Reading an antibody interface with a Peribacillus DUF2624 protein

The target is a DUF2624 domain-containing protein from Peribacillus, possibly just one domain of it: MKLFETIINMKINRMSTDELLSIGGQYGIQISRQQGNQIVQLLRGKNINIFNESERNKLLAQIAQICNPTTAKQVESIFKQLTNT

The starting binder is an antibody Fv: VH: DVQLQESGPSLVKPSQTLSLTCSVTGDTFPLDARSWIRKFPGNRLEYMGFVRYKGKTNYNPSLKSRISITRDTSKNQYYLDLNSVTTEDTATYYCANSGYKYWGQGTLVTVSA VL: DIVLTQSPATLSVTPGNSVSLSCRASQSVNEYLHWYQQKSHESPRLLIKYADDRASGIPSRFSGSGSGTDFTLSINSVETEDFGMYFCQQLYSKPYTFGGGTKLEIK

Co-folded model of the target and the binder:
């Protein structure tokens, strides 16, 4: 796994609710604090590899359930923009 | 551990471009944006805009395209250019992270003939 | 632009008493509202994030409440180091506007 991918995975797996809401807002996504808390609990301590397609798709499906499918598509688009994938 | 520091001239003449630098140490998180905020005499705060890691910007419409915010990723520096300044642009200028937890110390810029 | 109206403009208080500061938004910002303290010659200090979440290192005498359009910053048992300016900021809709501020001064 490339060094920058390790850094991104570490941050994603340790992201606070505040960081999640702030980053979402930069990209035009406004979720509730409750939704943000639920998403952070999916990530914290799970060692998710967001660059693994299967793990990423599972996470996106869970985000769609917590929020909605449109939000999950926006999150996927942001991931692709930030990682050039 | 994150530290931000504004630098640039303290005096700018009307019609010139105000140019400031925000230097960042201790955090290279690529998802975090850097914002510029100013405080006018009389204690009014104004959001000016931000730039994201990939260079995309958001500007306060009140600045009517006089503003440009850019970055140099190799230096971890962020730049504010405000064109065609008037005395109404006299303010203390701050840079901050996207969560607004970390702010620079601010730099006073006076626009005067 | 979302306008944030803070009241009162100035609030005089004797140390040891409690106060409440108001921030009212021109339209709903959900919970996307921060509170700041700014003392003379200092940078803004984040006190409360997202309406009610006290920032790290902020004394427990500070608390926030509200959602939508009406928000309150409460300071229990005001201390002499608490006087200064207090600002709210919404982060729901760009541009991320600030309120006009409340000056807290010691009586």
């Amino acid at each position: 796994m490339k060094l920058f991918e390790t850094i991104i995975n570490m941050k994603i797996n340790r992201m606070s609710t505040d960081e999640l809401l702030s980053i979402g807002g930069q990209y035009g996504i406004q979720i509730s604090r409750q939704q943000g808390n639920q998403i952070v609990q999916l990530l914290r301590g799970k060692n998710i590899n967001i660059f693994n397609e299967s793990e990423r798709n599972k996470l996106l499906a869970q985000i769609a359930q917590i929020c909605n499918p449109t939000t999950a598509k926006q999150v996927e688009s942001i991931f692709k923009q930030l990682t050039n994938t | 551990d994150v530290q931000l520091q504004e630098s640039g001239p303290s005096l700018v003449k009307p019609s010139q471009t105000l140019s400031l630098t925000c230097s960042v140490t201790g955090d290279t998180f690529p998802l975090d944006a850097r914002s510029w905020i100013r405080k006018f005499p009389g204690n009014r705060l104004e959001y000016m805009g931000f730039v994201r890691y990939k260079g995309k910007t958001n500007y306060n419409p009140s600045l009517k395209s006089r503003i440009s915010i850019t970055r140099d990723t190799s230096k971890n520096q962020y730049y504010l250019d405000l064109n065609s300044v008037t005395t109404e642009d006299t303010a203390t200028y701050y840079c901050a992270n996207s969560g607004y937890k970390y702010w620079g110390q601010g730099t006073l810029v006076t626009v005067s003939a | 632009d979302i306008v944030l109206t803070q009241s009162p403009a100035t609030l005089s208080v004797t140390p040891g008493n409690s106060v409440s500061l108001s921030c009212r938004a021109s339209q709903s910002v959900n919970e996307y509202l921060h509170w700041y303290q700014q003392k003379s010659h200092e940078s803004p200090r984040l006190l409360i994030k997202y309406a009610d979440d006290r920032a790290s290192g902020i004394p427990s005498r500070f608390s926030g409440s509200g959602s939508g359009t009406d928000f309150t910053l409460s300071i229990n048992s005001v201390e002499t180091e608490d006087f200064g300016m207090y600002f709210c900021q919404q982060l729901y809709s760009k541009p991320y506007t600030f309120g006009g501020g409340t000056k807290l001064e010691i009586k």

The site on the target is mostly helical. It offers hydrophobic side chains such as Phe4, Ile8, Leu21, Ile23 and Leu82, polar Ser22 and Gln26, charged Lys11, Asp18 and Arg33, and loop residues including Gln30 and Ile31. Binder residues are labelled VH or VL and numbered sequentially along each chain, not by an antibody scheme. All structures and binding effects here are computed, and none has been measured. Each round makes a substitution in the parent, the best design so far, and is compared with it.

The first round changes VL Tyr96 to Arg, in CDR-L3, and ranks far lower. The tyrosine hydrogen-bonds to the backbone of target Gly25, while the variant cannot be placed reliably on the target. A flexible, charged arginine may be a poor stand-in for a hydroxyl held on a rigid ring.

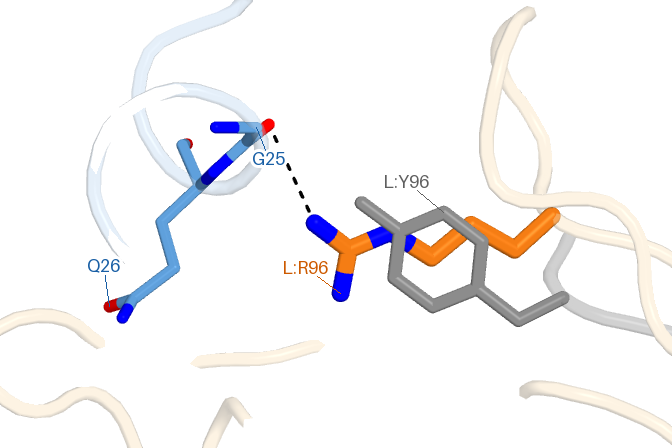
VL Tyr96 to Arg near target Gly25 and Gln26, with the old side chain gray, the new one orange and target residues blue. Dashes in these pictures mark polar contacts in a single prediction; the description keeps to bonds found in a majority of the models.

VL Tyr50 to Trp, in CDR-L2, is predicted to destabilize the complex greatly. The tyrosine lies against target Leu21, hydrogen-bonds to the backbone of target Ser22, and bonds through its own backbone to target Arg33. The variant's pose is uncertain, but tryptophan's extra bulk and missing hydroxyl could both disturb this arrangement.

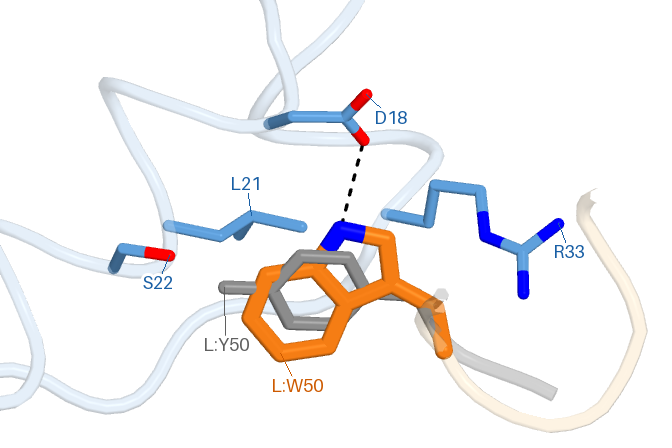
VL Tyr50 to Trp with target Asp18, Leu21, Ser22 and Arg33.

VH Leu31 to Trp, in CDR-H1, gives a poorer predicted binder. Leucine nestles against target Ile23 and Leu82. No dependable pose emerges with tryptophan, which may be too large for this hydrophobic spot.

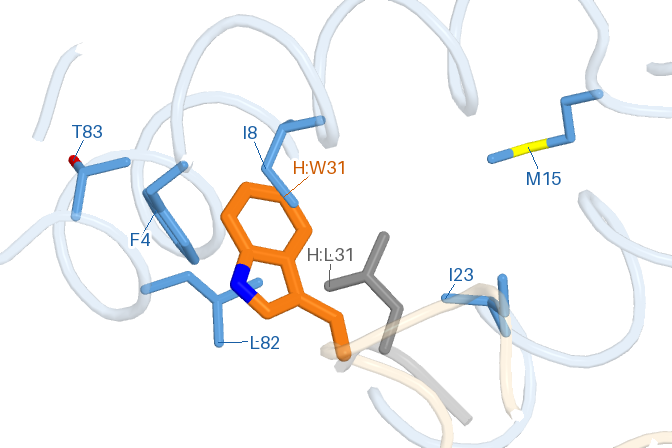
VH Leu31 to Trp among target residues including Ile8, Ile23 and Leu82.

Changing VL Asp52 to Thr, in CDR-L2, is predicted to weaken binding sharply. Aspartate forms a salt bridge with target Arg33. Neutral threonine cannot, which probably explains the drop, though the variant's placement is unresolved.

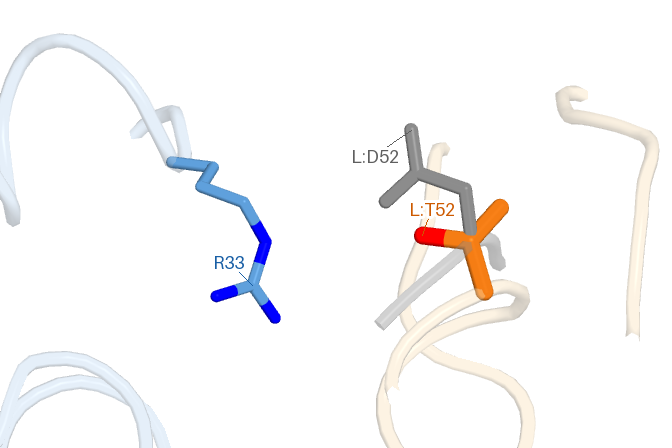
VL Asp52 to Thr beside target Arg33.

With VL Tyr92 to His, in CDR-L3, the design ranks worse. Tyrosine rests against target Gln30 and hydrogen-bonds to it through the binder's backbone. The variant has no trustworthy pose; histidine's smaller, more polar ring may cover the glutamine less well.

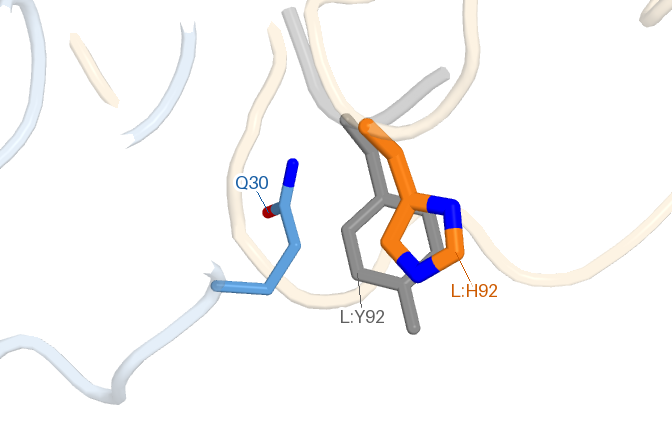
VL Tyr92 to His beside target Gln30.

VH Lys54 to Leu, in CDR-H2, ranks far worse. Lysine touches target Leu82, as its long hydrocarbon stem allows. Leucine might seem a natural partner there, yet the variant cannot be positioned with confidence, suggesting that lysine's reach or charge matters.

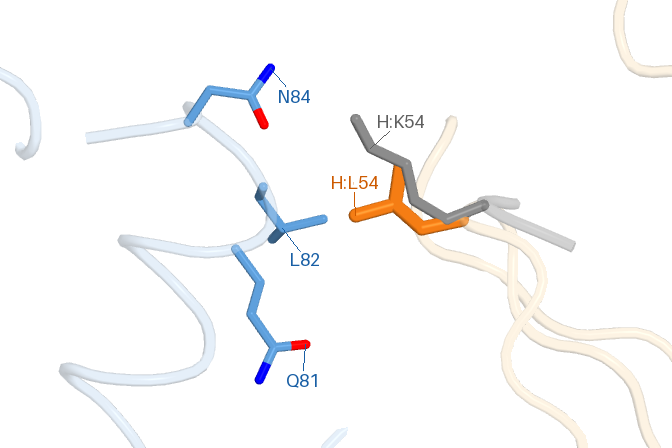
VH Lys54 to Leu near target Gln81, Leu82 and Asn84.

VH Leu31 to Val is predicted to weaken binding, and leaves the pose in doubt. Shorter valine may fail to reach target Ile23 and Leu82 as leucine does. Together with the tryptophan result, this suggests a fairly narrow size preference.

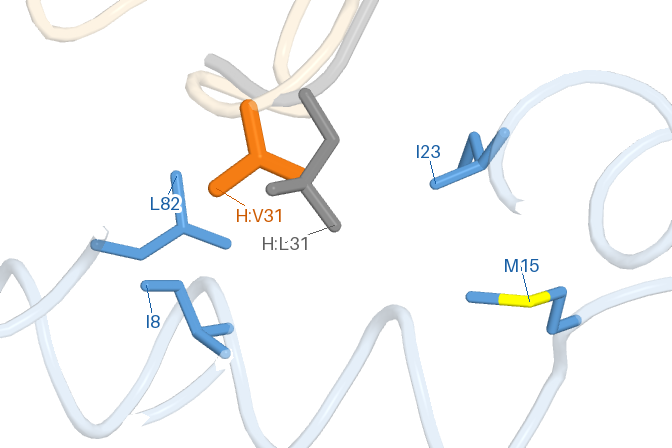
VH Leu31 to Val with target Ile8, Met15, Ile23 and Leu82.

VH Phe29 to Tyr, in CDR-H1, makes a much poorer predicted binder. The phenyl ring sits against target Lys11 and Ile23. The variant yields no reliable structure of the complex, but its added hydroxyl may be crowded or buried without a partner.

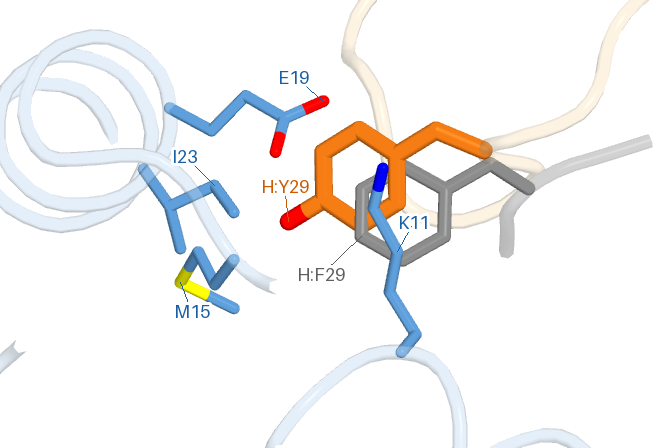
VH Phe29 to Tyr, laid onto the parent's pose, with target Lys11, Met15, Glu19 and Ile23.

VL Lys49 to Arg, a framework substitution, ranks much lower. Lysine lies along target Asp18 and forms a salt bridge with it. Arginine keeps the charge, yet its pose is unsettled, so the size and shape of the charged group probably count too.

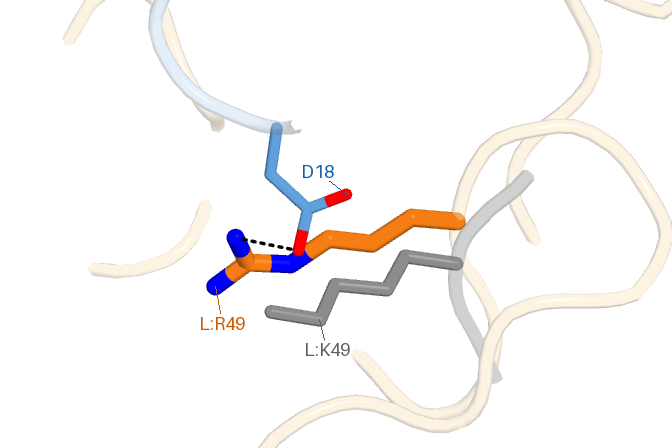
VL Lys49 to Arg beside target Asp18.

VL Tyr92 to Trp is predicted to stabilize the complex, and the variant becomes the parent. Tryptophan keeps both the backbone hydrogen bond and the packing with target Gln30, while VL Tyr32 loses its contact with that residue. Given the histidine result, a broad aromatic face seems to suit this loop.

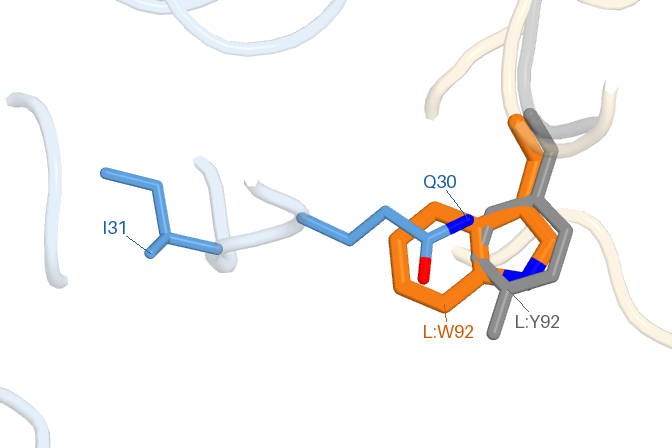
VL Tyr92 to Trp with target Gln30 and Ile31.

VH Lys54 to Val ranks lower than this parent. Here the lysine only grazes target Gln81, Leu82 and Asn84, whereas valine makes proper contact with target Leu82. The contacts therefore do not explain the loss.

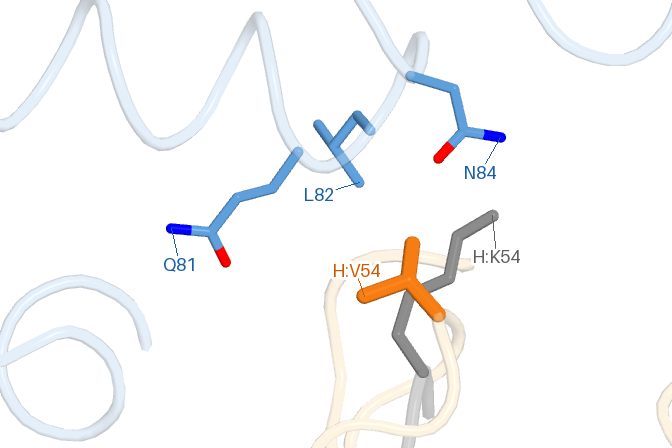
VH Lys54 to Val near target Gln81, Leu82 and Asn84.

VH Ala33 to Tyr, in CDR-H1, is predicted to weaken binding greatly. Alanine's methyl group sits against target Gln26. The variant finds no convincing pose, plausibly because there is no room for a ring.

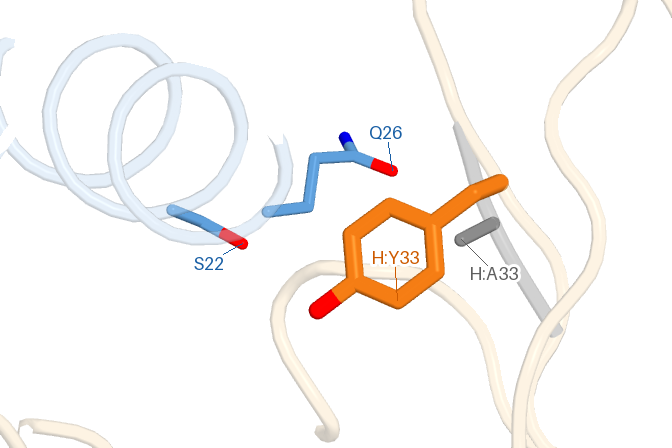
VH Ala33 to Tyr with target Ser22 and Gln26.

Replacing VH Asp32 with Arg, also in CDR-H1, is predicted to destabilize the complex. Aspartate just brushes target Gln26. Arginine gains a salt bridge with target Glu19 but brings its positive charge close to target Lys11, and VH Ser98 loses a hydrogen bond to target Ser22. These costs apparently outweigh the new ion pair.

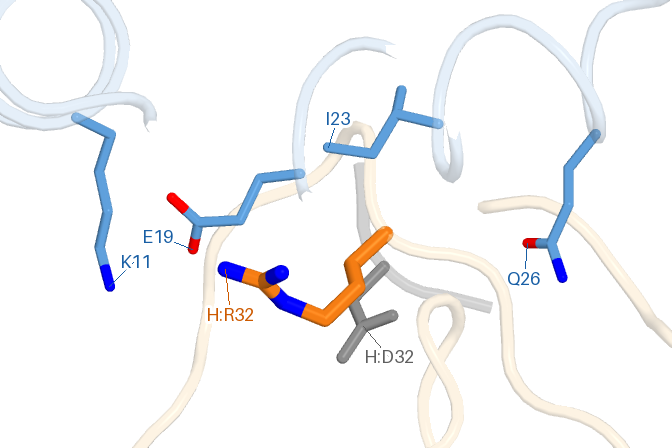
VH Asp32 to Arg with target Lys11, Glu19, Ile23 and Gln26.

VH Pro30 to Ile, in CDR-H1, gives a better predicted binder and is carried forward alongside VL Trp92. Both side chains contact target Phe4 and Ile8, and VL Lys94 now also rests against target Gln26. Isoleucine may fill the hydrophobic patch more fully, or relieve proline's constraint on the loop.

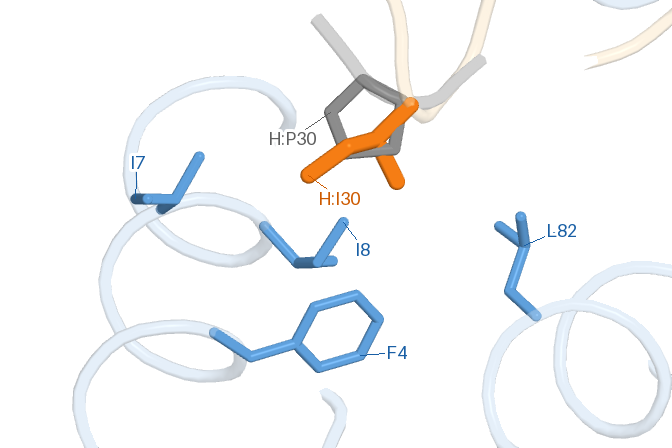
VH Pro30 to Ile with target Phe4, Ile7, Ile8 and Leu82.

VH Lys54 to Val, made now in the parent carrying VH Ile30, ranks far lower. Lysine lies against target Leu82 in this parent, while valine only skims target Gln81 and Leu82. VH Arg52 also loses its hydrogen bond to the backbone of target Gln26. The details differ between parents, but every branched hydrophobic replacement has fared worse, again hinting that length or charge matters.

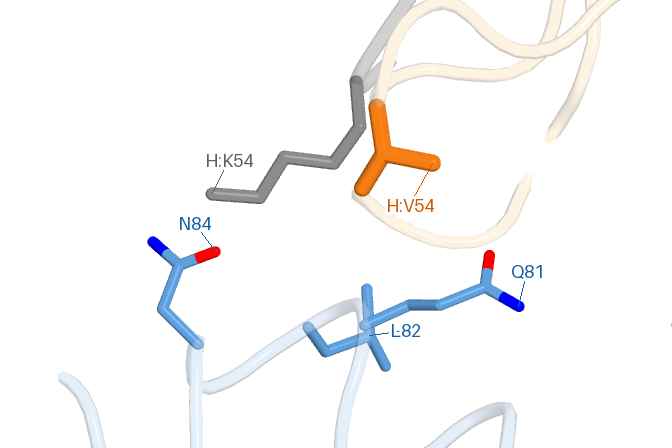
VH Lys54 to Val in the VH Ile30 parent, near target Gln81, Leu82 and Asn84.

VH Ser98 to Gly, in CDR-H3, is predicted to strengthen binding and joins the parent. Serine hydrogen-bonds to target Ser22 through both side chain and backbone, and touches target Gln26. Glycine instead bonds to target Gln26 through its backbone. VH Asp32 and the backbone of VH Ala33 gain hydrogen bonds to that glutamine too, and VH Tyr53 meets target Phe4. In exchange, VH Gly99 loses its backbone bond to target Ser22, and VL Tyr32 its packing on target Ile31. Removing the side chain seems to let the heavy-chain loops close around target Gln26.

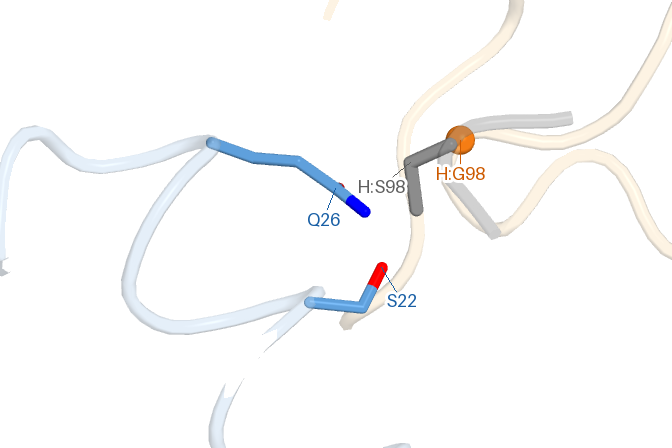
VH Ser98 to Gly with target Ser22 and Gln26.

VL Lys94 to Leu, in CDR-L3, ranks about level with the parent, which is retained. Lysine hydrogen-bonds to the backbone of target Gly25 and Gln26 and lies against the latter. Leucine hardly reaches either, while VL Tyr32 regains contact with target Ile31. That gain may offset the loss, or the lysine's bonds may contribute little.

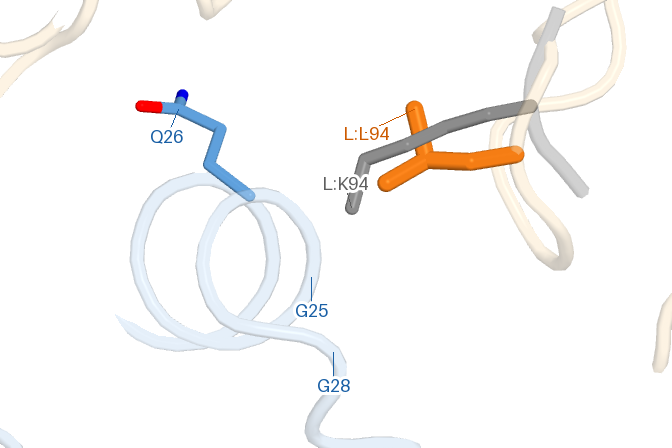
VL Lys94 to Leu with target Gly25, Gln26 and Gly28.

The best design overall combines VL Tyr92 to Trp, VH Pro30 to Ile and VH Ser98 to Gly. It ranks far higher than the start, and its interface is predicted with confidence: VH: DVQLQESGPSLVKPSQTLSLTCSVTGDTFILDARSWIRKFPGNRLEYMGFVRYKGKTNYNPSLKSRISITRDTSKNQYYLDLNSVTTEDTATYYCANGGYKYWGQGTLVTVSA VL: DIVLTQSPATLSVTPGNSVSLSCRASQSVNEYLHWYQQKSHESPRLLIKYADDRASGIPSRFSGSGSGTDFTLSINSVETEDFGMYFCQQLWSKPYTFGGGTKLEIK

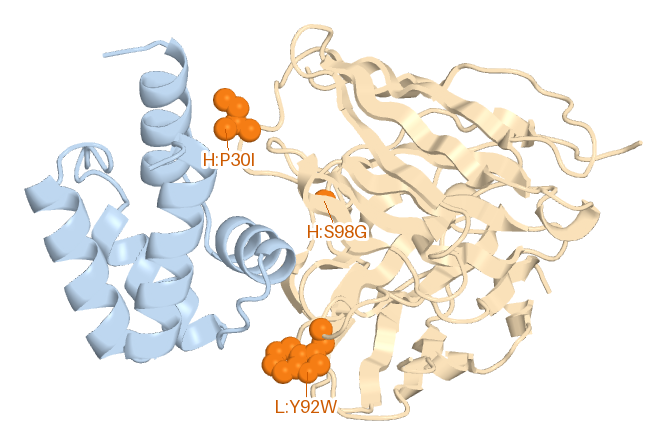
The final complex, with the target pale blue, the binder pale orange and side chains that differ from the start as orange spheres.

On the heavy-chain side, the predictions favor closely fitted hydrophobic residues: VH Ile30 on target Phe4, Ile7 and Ile8, and VH Leu31 on target Ile23 and the stem of target Lys11. Around target Gln26 they favor small residues, VH Ala33 and Gly98, whose backbones hydrogen-bond to it along with VH Asp32. VH Lys54 is preferred beside target Leu82, and phenylalanine over tyrosine at VH 29, although that ring is no longer a clear contact in the final model.

On the light-chain side, they favor VL Lys49 opposite target Asp18, VL Asp52 opposite target Arg33, and a broad VL Trp92 against target Gln30. Tyrosines at VL 50 and 96 suit the exposed backbone of target Ser22 and Gly25, while VL 94 tolerates lysine or leucine. The predictions argue against extra bulk at VH 31, VH 33 and VL 50, smaller side chains at VH 31 and VL 92, branched hydrophobic residues at VH 54, and arginine at VH 32, VL 49 or VL 96.